# Reading an antibody interface through its substitutions

The starting design was an antibody Fv, a paired VH and VL, set against a bacterial protein from Pseudomonadota annotated as an apoptosis inducing membrane protein. Every structure and binding effect described here was predicted by computation, not measured.

The target sequence: MAKYITLDTANDGNVHINTDQILYAETASSTAGDIYLSNGTHKLTVTGTGLTSGFAENVNTALVTAAETSWTNAAVAVSKDGGLVFTSIAIGTV

The starting design: VH: QVQLQQSGDDLVKPGASVKLSCKASGYTFTNHSMDWIKQRPGQGLEWIGRILTLVGYAYYNEIFKGKATLTVDISSSTAYIQLSSLSSEDSAVYFCARRSSDGYSLGYWGQGTSVTVSS VL: DIQMTQSPASLSASVGETVTITCRTSGDIDKELAWYQQKQGKSPQLLVYNANNLADGVPSRFSGSGSVTQYTLKISSLQPEDFGNYYCQHYYKLPLTFGGGTKVEIK

Predicted complex (target, then binder):
């Protein structure tokens, strides 16, 4: 069963990312967070504000929650706890 | 505040291997990747690789594949580089570095560890 | 891979002079370029990021500029503490690469 985390972004809407495609989330700055993808060559960059307050933690918590769910409720929202705002998301190269 | 404390300098023989450490403090270790950089005496800087600390996945500069192995110990907030089959070309200072809080540049550097490969 | 060609390899200047170091890239790096200062026996220190932003605590006599494939570090009113090596470095994509360095010597 595919599992997803979701990011509620102002510009790109509620974006679903398959958890099998995620290696690692890193807080790059207060305005940028990176989600490294399992293909080893790409990442998603989340643009926002307040991301130093917990971007990496909130993504990783969502990944753990998604992995622990044993049934078909397949999408876990990434928390905005800490005052995080997600504005947009773009694919890029690592 | 962010600090990267590297292990002491090493004198090693050709053909041996060495493992250098970089202990991080002042931030959540698993929230940030760690880069390694080589500098031969009187030479410029070469990027060796980046390790994604939470998962232990590493990206390598192609010229260091087979030479360098990057690992981490999350419980001690320590990154490692192992250098194998040492030769005189491996005599260098090795730095660990973390990306700046203001973006993607390398804003935090360890003090460097000098490796000398004796003939 | 993006190659970084840095010039000059060395320069000598007097205190109070303005010096310019250039970095050319083999492809467009979208201003994802940093400048570092390294004094003898020390770690590199970030001076400029994103081509033209000063890192915290860096004196305003340093400035960066450039776009696409050509970037410049300018040191106005050179001070005795500015001698050392300077490196450009891109972070547009992996692998990260550094320029060959510029040694700045004070007369």
């Amino acid at each position: 069963m595919a599992k997803y985390i979701t990011l509620d972004t102002a510009n790109d809407g509620n974006v679903h990312i398959n958890t099998d495609q995620i290696l690692y989330a890193e807080t790059a700055s207060s305005t940028a967070g990176d989600i490294y993808l399992s293909n080893g060559t790409h990442k998603l960059t989340v643009t926002g504000t307040g991301l130093t307050s917990g971007f990496a933690e909130n993504v990783n918590t969502a990944l753990v929650t998604a992995a622990e769910t044993s049934w078909t409720n397949a999408a876990v929202a990434v928390s905005k706890d800490g005052g995080l705002v997600f504005t947009s998301i773009a694919i890029g190269t690592v | 505040q962010v600090q990267l404390q590297q292990s002491g300098d090493d004198l090693v023989k050709p053909g041996a291997s060495v493992k250098l450490s970089c202990k991080a403090s002042g931030y959540t270790f698993t929230n940030h990747s760690m880069d390694w950089i080589k500098q031969r005496p009187g030479q410029g800087l070469e990027w060796i690789g980046r390790i994604l600390t939470l998962v232990g996945y590493a990206y390598y500069n192609e010229i260091f594949k087979g030479k360098a192995t990057l690992t981490v110990d999350i419980s001690s907030s320590t990154a490692y580089i192992q250098l194998s089959s040492l030769s005189s070309e491996d005599s260098a200072v090795y730095f660990c570095a973390r990306r700046s809080s203001d973006g993607y540049s390398l804003g935090y550097w360890g003090q460097g560890t000098s490796v000398t490969v004796s003939s | 891979d993006i190659q970084m060609t840095q010039s000059p390899a060395s320069l000598s200047a007097s205190v109070g002079e303005t010096v310019t170091i250039t970095c050319r890239t083999s492809g467009d790096i979208d201003k994802e370029l940093a400048w570092y200062q390294q004094k003898q026996g020390k770690s590199p220190q970030l001076l400029v990021y994103n081509a033209n932003n000063l890192a915290d605590g860096v004196p305003s006599r340093f400035s960066g500029s450039g776009s696409v494939t050509q970037y410049t570090l300018k040191i106005s009113s050179l001070q005795p503490e500015d001698f050392g090596n300077y490196y450009c470095q891109h972070y547009y994509k992996l692998p990260l690469t550094f320029g060959g360095g510029t040694k700045v010597e004070i007369k």

Residues are numbered sequentially along each chain, with no antibody numbering scheme. Binder residues carry a VH or VL label.

VH made most of the contacts. Its CDR-H1 loop hydrogen-bonded along a target strand at Tyr24, Glu26 and Thr27, and reached a helix at Ala56 and Glu57. CDR-H2 covered target Leu23, Tyr24 and Tyr36, while CDR-H3 met the acidic pair Glu26 and Asp34. VL held target Val94 through CDR-L3.

## Round 1: VH Asp102

The first substitution was VH aspartate 102 to serine, in CDR-H3, where the aspartate only grazed target Ser29.

Predicted binding was essentially unchanged, and the parent sequence stayed. The serine grazed Ser29 too, and VH Asn31 settled against target Glu57. The negative charge apparently contributed little here.

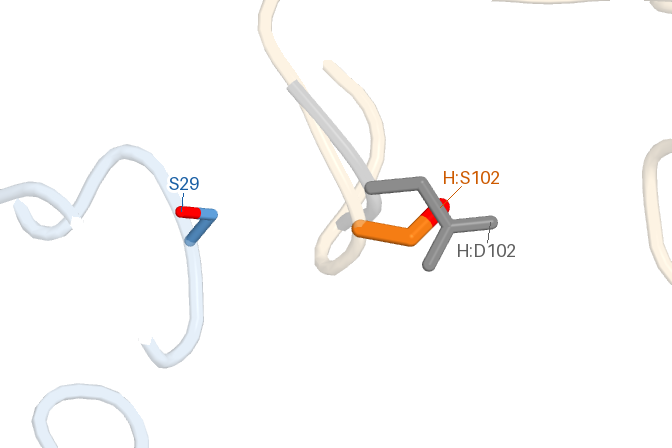
VH aspartate 102 to serine near target Ser29, with the old side chain in gray, the new one in orange and target residues in blue. Throughout, dashed lines are the polar contacts of just the one model drawn; the text goes by what most predictions agree on, which may be fewer bonds.

## Round 2: VH Val55, Ser101 and Tyr104, with VL Leu94

This round combined VH valine 55 to leucine, VH serine 101 to isoleucine, VH tyrosine 104 to leucine and VL leucine 94 to isoleucine. VH Val55 had rested on target Leu23, and VH Ser101 had skimmed target Ala28, Ser29 and Ser30. VH Tyr104 had lain against target Ala28 and Asp34, hydrogen-bonding to the latter. VL Leu94 had met target Val94 through both packing and a backbone hydrogen bond.

The predicted effect was strongly negative, and the variant was dropped. It could not be placed reliably on the target, so there were no new contacts to read, and no single substitution could be blamed.

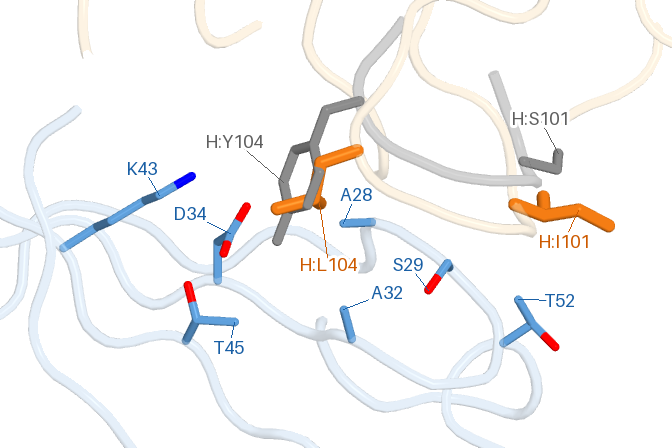
VH tyrosine 104 to leucine and serine 101 to isoleucine, with target residues including Ala28, Ser29 and Asp34.

## Round 3: VH Leu52

VH leucine 52 to glycine removed a CDR-H2 side chain that nestled among target Leu23, Tyr24 and Tyr36.

This was predicted to be very harmful, and no dependable binding arrangement emerged. Glycine probably left that hydrophobic patch uncovered, and may also have loosened the loop.

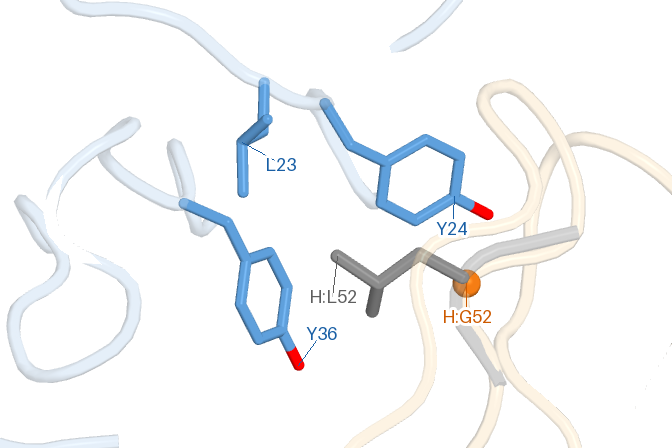
VH leucine 52 to glycine, laid onto the parent's pose, with target Leu23, Tyr24 and Tyr36.

## Round 4: VH Leu52

Next came VH leucine 52 to methionine, at the same contact with target Leu23, Tyr24 and Tyr36.

Predicted binding was sharply reduced, and the position of the Fv became uncertain. Methionine is hydrophobic and similar in volume, but longer, unbranched and more flexible. Together with the glycine result, this suggested that the patch needed leucine's shape as well as its greasiness.

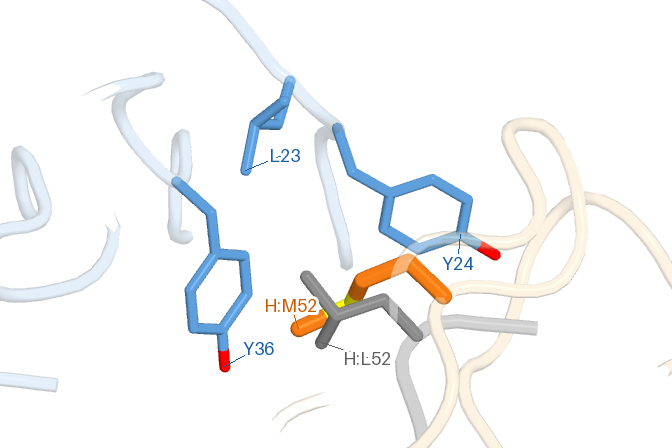
VH leucine 52 to methionine, with target Leu23, Tyr24 and Tyr36.

## Round 5: VH Arg99

VH arginine 99 to lysine altered a CDR-H3 residue that formed salt bridges with target Glu26 and Asp34 and a hydrogen bond to Tyr36. It also sat near the like charge of target Lys43.

The substitution was predicted to be severely harmful, leaving no trustworthy model of the complex. Lysine kept the charge, so geometry was the likelier problem. Arginine's broad guanidinium group can engage several partners at once, which lysine's compact amine does less well.

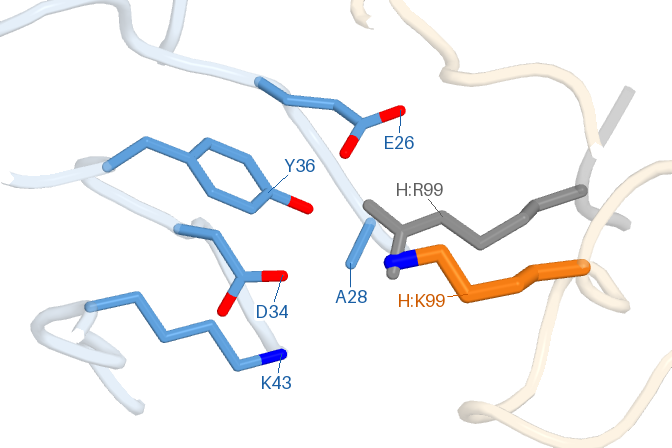
VH arginine 99 to lysine, with target Glu26, Ala28, Asp34, Tyr36 and Lys43.

## Round 6: VH Tyr57

In CDR-H2, VH tyrosine 57 to tryptophan enlarged a ring that leaned on target Leu23.

The predicted effect was heavily negative, with no convincing placement on the target. The larger ring may not have fitted beside Leu23 and the neighboring VH side chains.

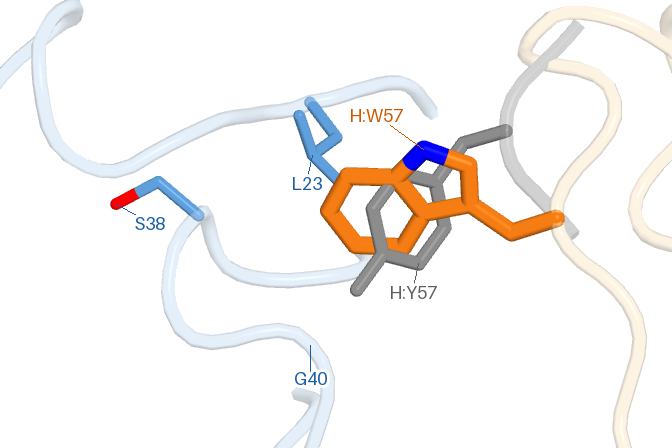
VH tyrosine 57 to tryptophan, with target Leu23, Ser38 and Gly40.

## Round 7: VH Asp102

VH aspartate 102 to valine returned to the residue that just brushed target Ser29.

Predicted binding was greatly reduced, and the complex could not be modelled with confidence. So faint a contact did not explain the loss. Since serine had been tolerated, the loop may have disfavored a hydrophobic side chain branched close to the backbone.

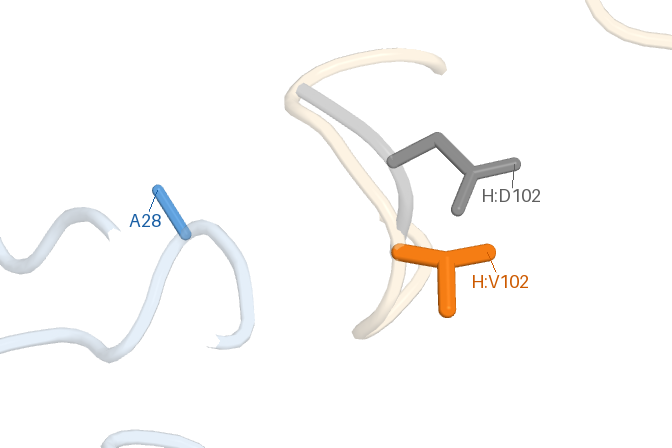
VH aspartate 102 to valine, with target Ala28.

## Round 8: VH Gly103

VH glycine 103 to asparagine added a side chain where CDR-H3 passed lightly over target Ala28 and Ser29.

This was predicted to be highly harmful, and the Fv found no reliable seat. The loop may have needed backbone angles that favor glycine, or simply lacked room for a side chain.

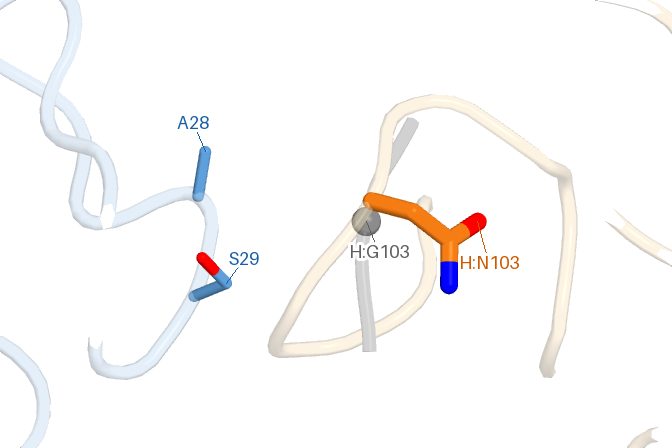
VH glycine 103 to asparagine, laid onto the parent's pose, with target Ala28 and Ser29.

## Round 9: VH Val55

VH valine 55 to alanine shortened another CDR-H2 contact with target Leu23.

Again the predicted effect was strongly negative and the placement uncertain. Alanine probably covered too little of Leu23. The leucine in round 2 had come with other substitutions, so whether something larger could fit remained open.

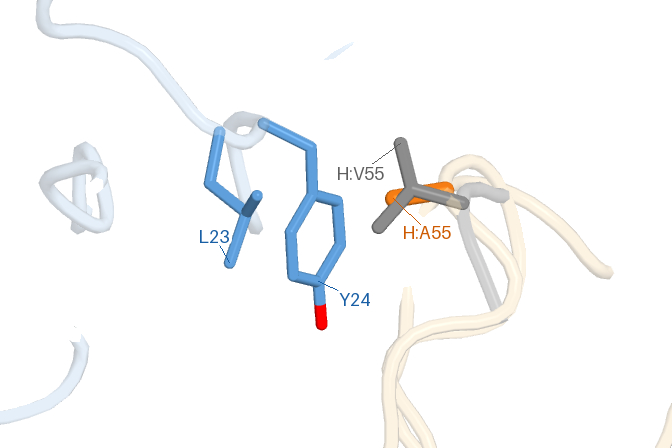
VH valine 55 to alanine, with target Leu23 and Tyr24.

## Round 10: VH Ser100

VH serine 100 to glycine trimmed a CDR-H3 residue in only marginal contact with target Ala28.

Predicted binding was improved, and this variant became the parent sequence. The glycine remained at the fringe of Ala28, while VH Tyr104 lost its packing against target Ala28 and Asp34 and its hydrogen bond to Asp34. The contacts did not explain the gain, though a more flexible backbone may have let the loop relax.

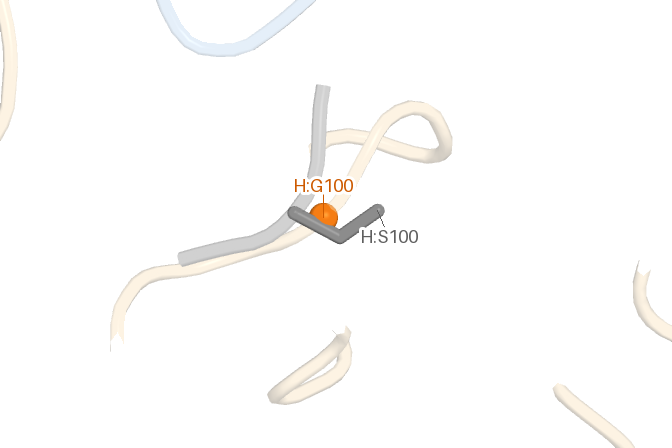
VH serine 100 to glycine, with no target residue close enough to be drawn.

## Round 11: VH Asn31, Ser101, Asp102 and Tyr104

Four VH substitutions came together: asparagine 31 to phenylalanine, serine 101 to aspartate, aspartate 102 to serine and tyrosine 104 to glycine. VH Asn31 had shared a backbone hydrogen bond with target Thr27, touched Ala56 and hydrogen-bonded to Glu57. VH Ser101 and Asp102 had only skimmed target Ser29, and VH Tyr104 now merely grazed target Ala32.

The combination was predicted to be helpful, and all four were carried forward. VH Phe31 kept the backbone bond and lay against target Ala56 and Glu57. VH Asp101 pressed against target Ser30, hydrogen-bonding to its side chain and backbone, while VH Ser102 and Gly104 made only light contact. Elsewhere, VH Arg50 gained a hydrogen bond to target Tyr36, and VH Tyr59 one to the backbone of target Gly40.

An aromatic ring on the helix and a polar partner for Ser30 were both plausible contributors, but neither was tested alone.

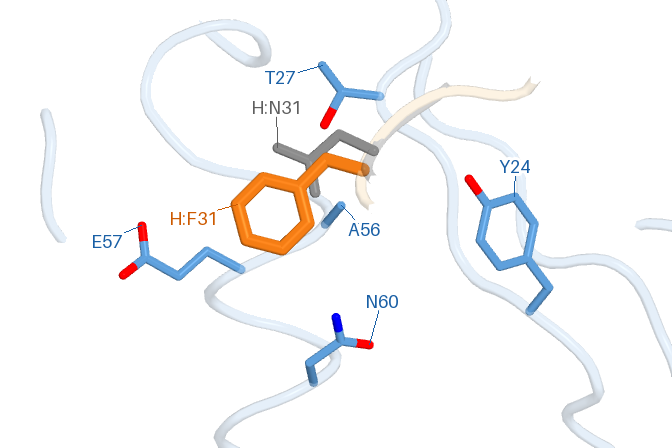
VH asparagine 31 to phenylalanine, with target Tyr24, Thr27, Ala56, Glu57 and Asn60.

## Round 12: VH Ser105

VH serine 105 to glycine changed a CDR-H3 residue that had no consistent contact with the target.

The predicted effect was positive, making this the new parent sequence. The glycine made no steady contact either, but VH Asp101 traded its earlier interactions with target Ser30 for a backbone-to-backbone hydrogen bond to that residue. The benefit was probably indirect, arising from the shape of the loop.

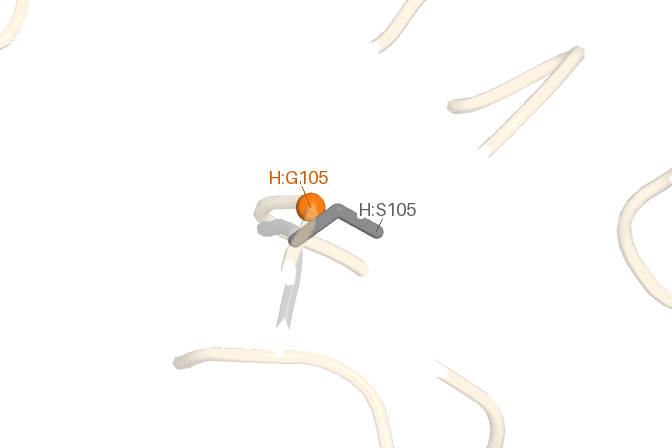
VH serine 105 to glycine, with no target residue near enough to be shown.

## Round 13: VH His32

In CDR-H1 came VH histidine 32 to arginine. The histidine's backbone hydrogen-bonded to target Tyr24, and the residue also lay against target Thr27 and bonded to its backbone.

The swap was predicted to be harmless but no real gain, so the parent sequence kept histidine. Arginine reproduced the same interactions, probably because both side chains can donate hydrogen bonds and the backbone bond did not depend on either.

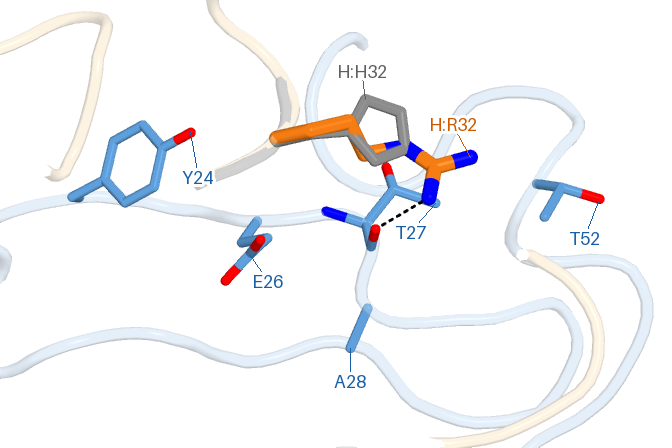
VH histidine 32 to arginine, with target Tyr24, Glu26, Thr27, Ala28 and Thr52.

## Round 14: VL Leu94

VL leucine 94 to tyrosine changed the CDR-L3 residue that sat against target Val94 and paired with its backbone.

Predicted binding was markedly reduced. Tyrosine still touched Val94, but the backbone hydrogen bond was gone. So were the bonds from VH Arg50 to target Tyr36 and from VH Tyr59 to target Gly40, although VH Arg99 regained one to Tyr36. The ring probably fitted less well than leucine and shifted this edge of the interface.

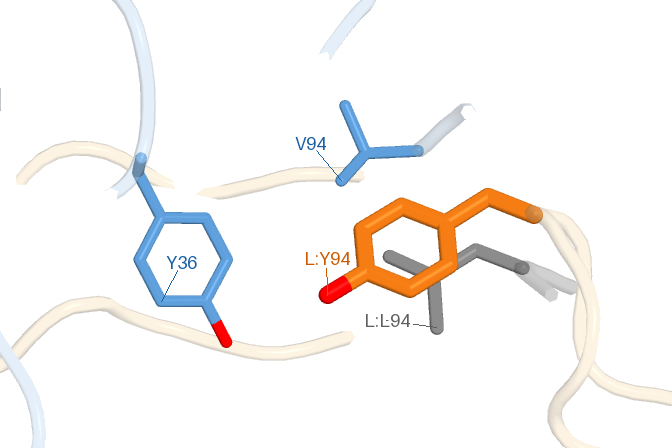
VL leucine 94 to tyrosine, with target Tyr36 and Val94.

## Round 15: VH Ser33

VH serine 33 to glycine altered a CDR-H1 residue that hydrogen-bonded to target Glu26 through both backbone and side chain.

The predicted effect was negative, and serine stayed. Glycine kept only the backbone bond. New packing between VH Val55 and target Tyr24 apparently did not make up for losing a hydroxyl partner for the glutamate.

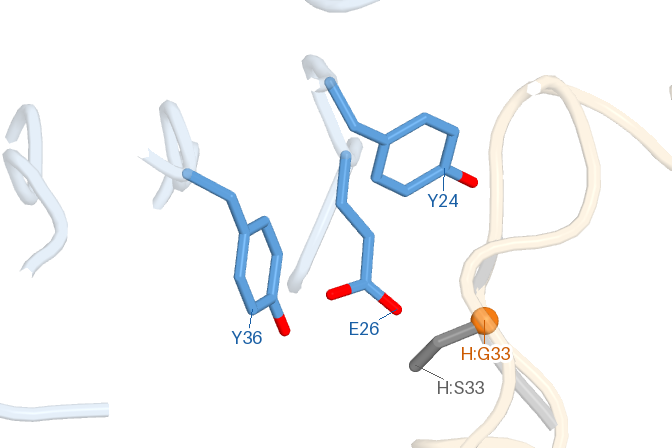
VH serine 33 to glycine, with target Tyr24, Glu26 and Tyr36.

## Round 16: VH Leu52

VH leucine 52 to alanine left just a methyl group where leucine had met target Leu23, Tyr24 and Tyr36.

It was predicted to be very harmful, and yielded no credible complex. Like glycine and methionine before it, alanine probably could not match leucine's fit to the patch.

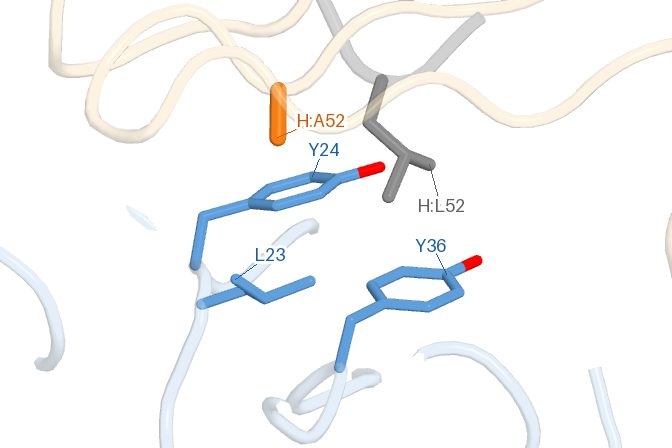
VH leucine 52 to alanine, with target Leu23, Tyr24 and Tyr36.

## The final design

The best design was the parent sequence from round 12: VH: QVQLQQSGDDLVKPGASVKLSCKASGYTFTFHSMDWIKQRPGQGLEWIGRILTLVGYAYYNEIFKGKATLTVDISSSTAYIQLSSLSSEDSAVYFCARRGDSGGGLGYWGQGTSVTVSS VL: DIQMTQSPASLSASVGETVTITCRTSGDIDKELAWYQQKQGKSPQLLVYNANNLADGVPSRFSGSGSVTQYTLKISSLQPEDFGNYYCQHYYKLPLTFGGGTKVEIK

It differed from the start by VH Phe31, Gly100, Asp101, Ser102, Gly104 and Gly105. Its predicted binding was greatly improved, and its interface was modelled with confidence.

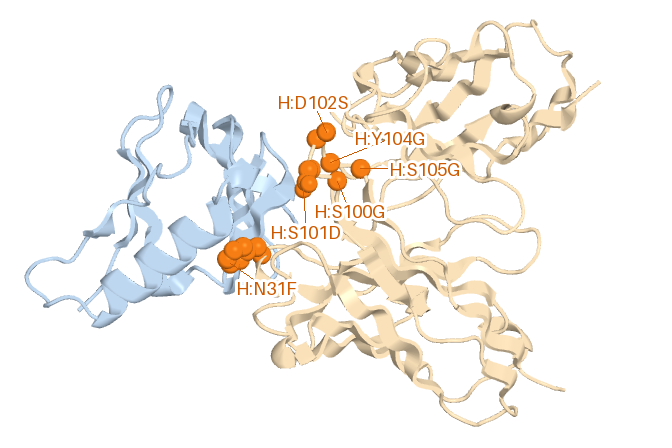
The final complex, with the target in pale blue, the binder in pale orange and side chains that differ from the start as orange spheres.

## What this target wants

The predictions favored closely fitted hydrophobic cover for target Leu23, Tyr24 and Tyr36, supplied by VH Leu52, Val55 and Tyr57. The acidic pair Glu26 and Asp34 was best met by arginine at VH 99, with the hydroxyl of VH Ser33 also serving Glu26. Backbone hydrogen bonds tied CDR-H1 to target Tyr24, Glu26 and Thr27, and VL Leu94 to target Val94. Either histidine or arginine suited VH 32.

Beyond that core, the predictions favored small or polar residues in CDR-H3, especially glycine at VH 100, 103 and 105. VH Phe31 on the target helix and VH Asp101 beside target Ser30 were supported only as part of a combination.

The substitutions to avoid, by these predictions, were those that shrank or reshaped the CDR-H2 contacts, along with glycine at VH 33, lysine at VH 99, valine at VH 102, asparagine at VH 103 and tyrosine at VL 94.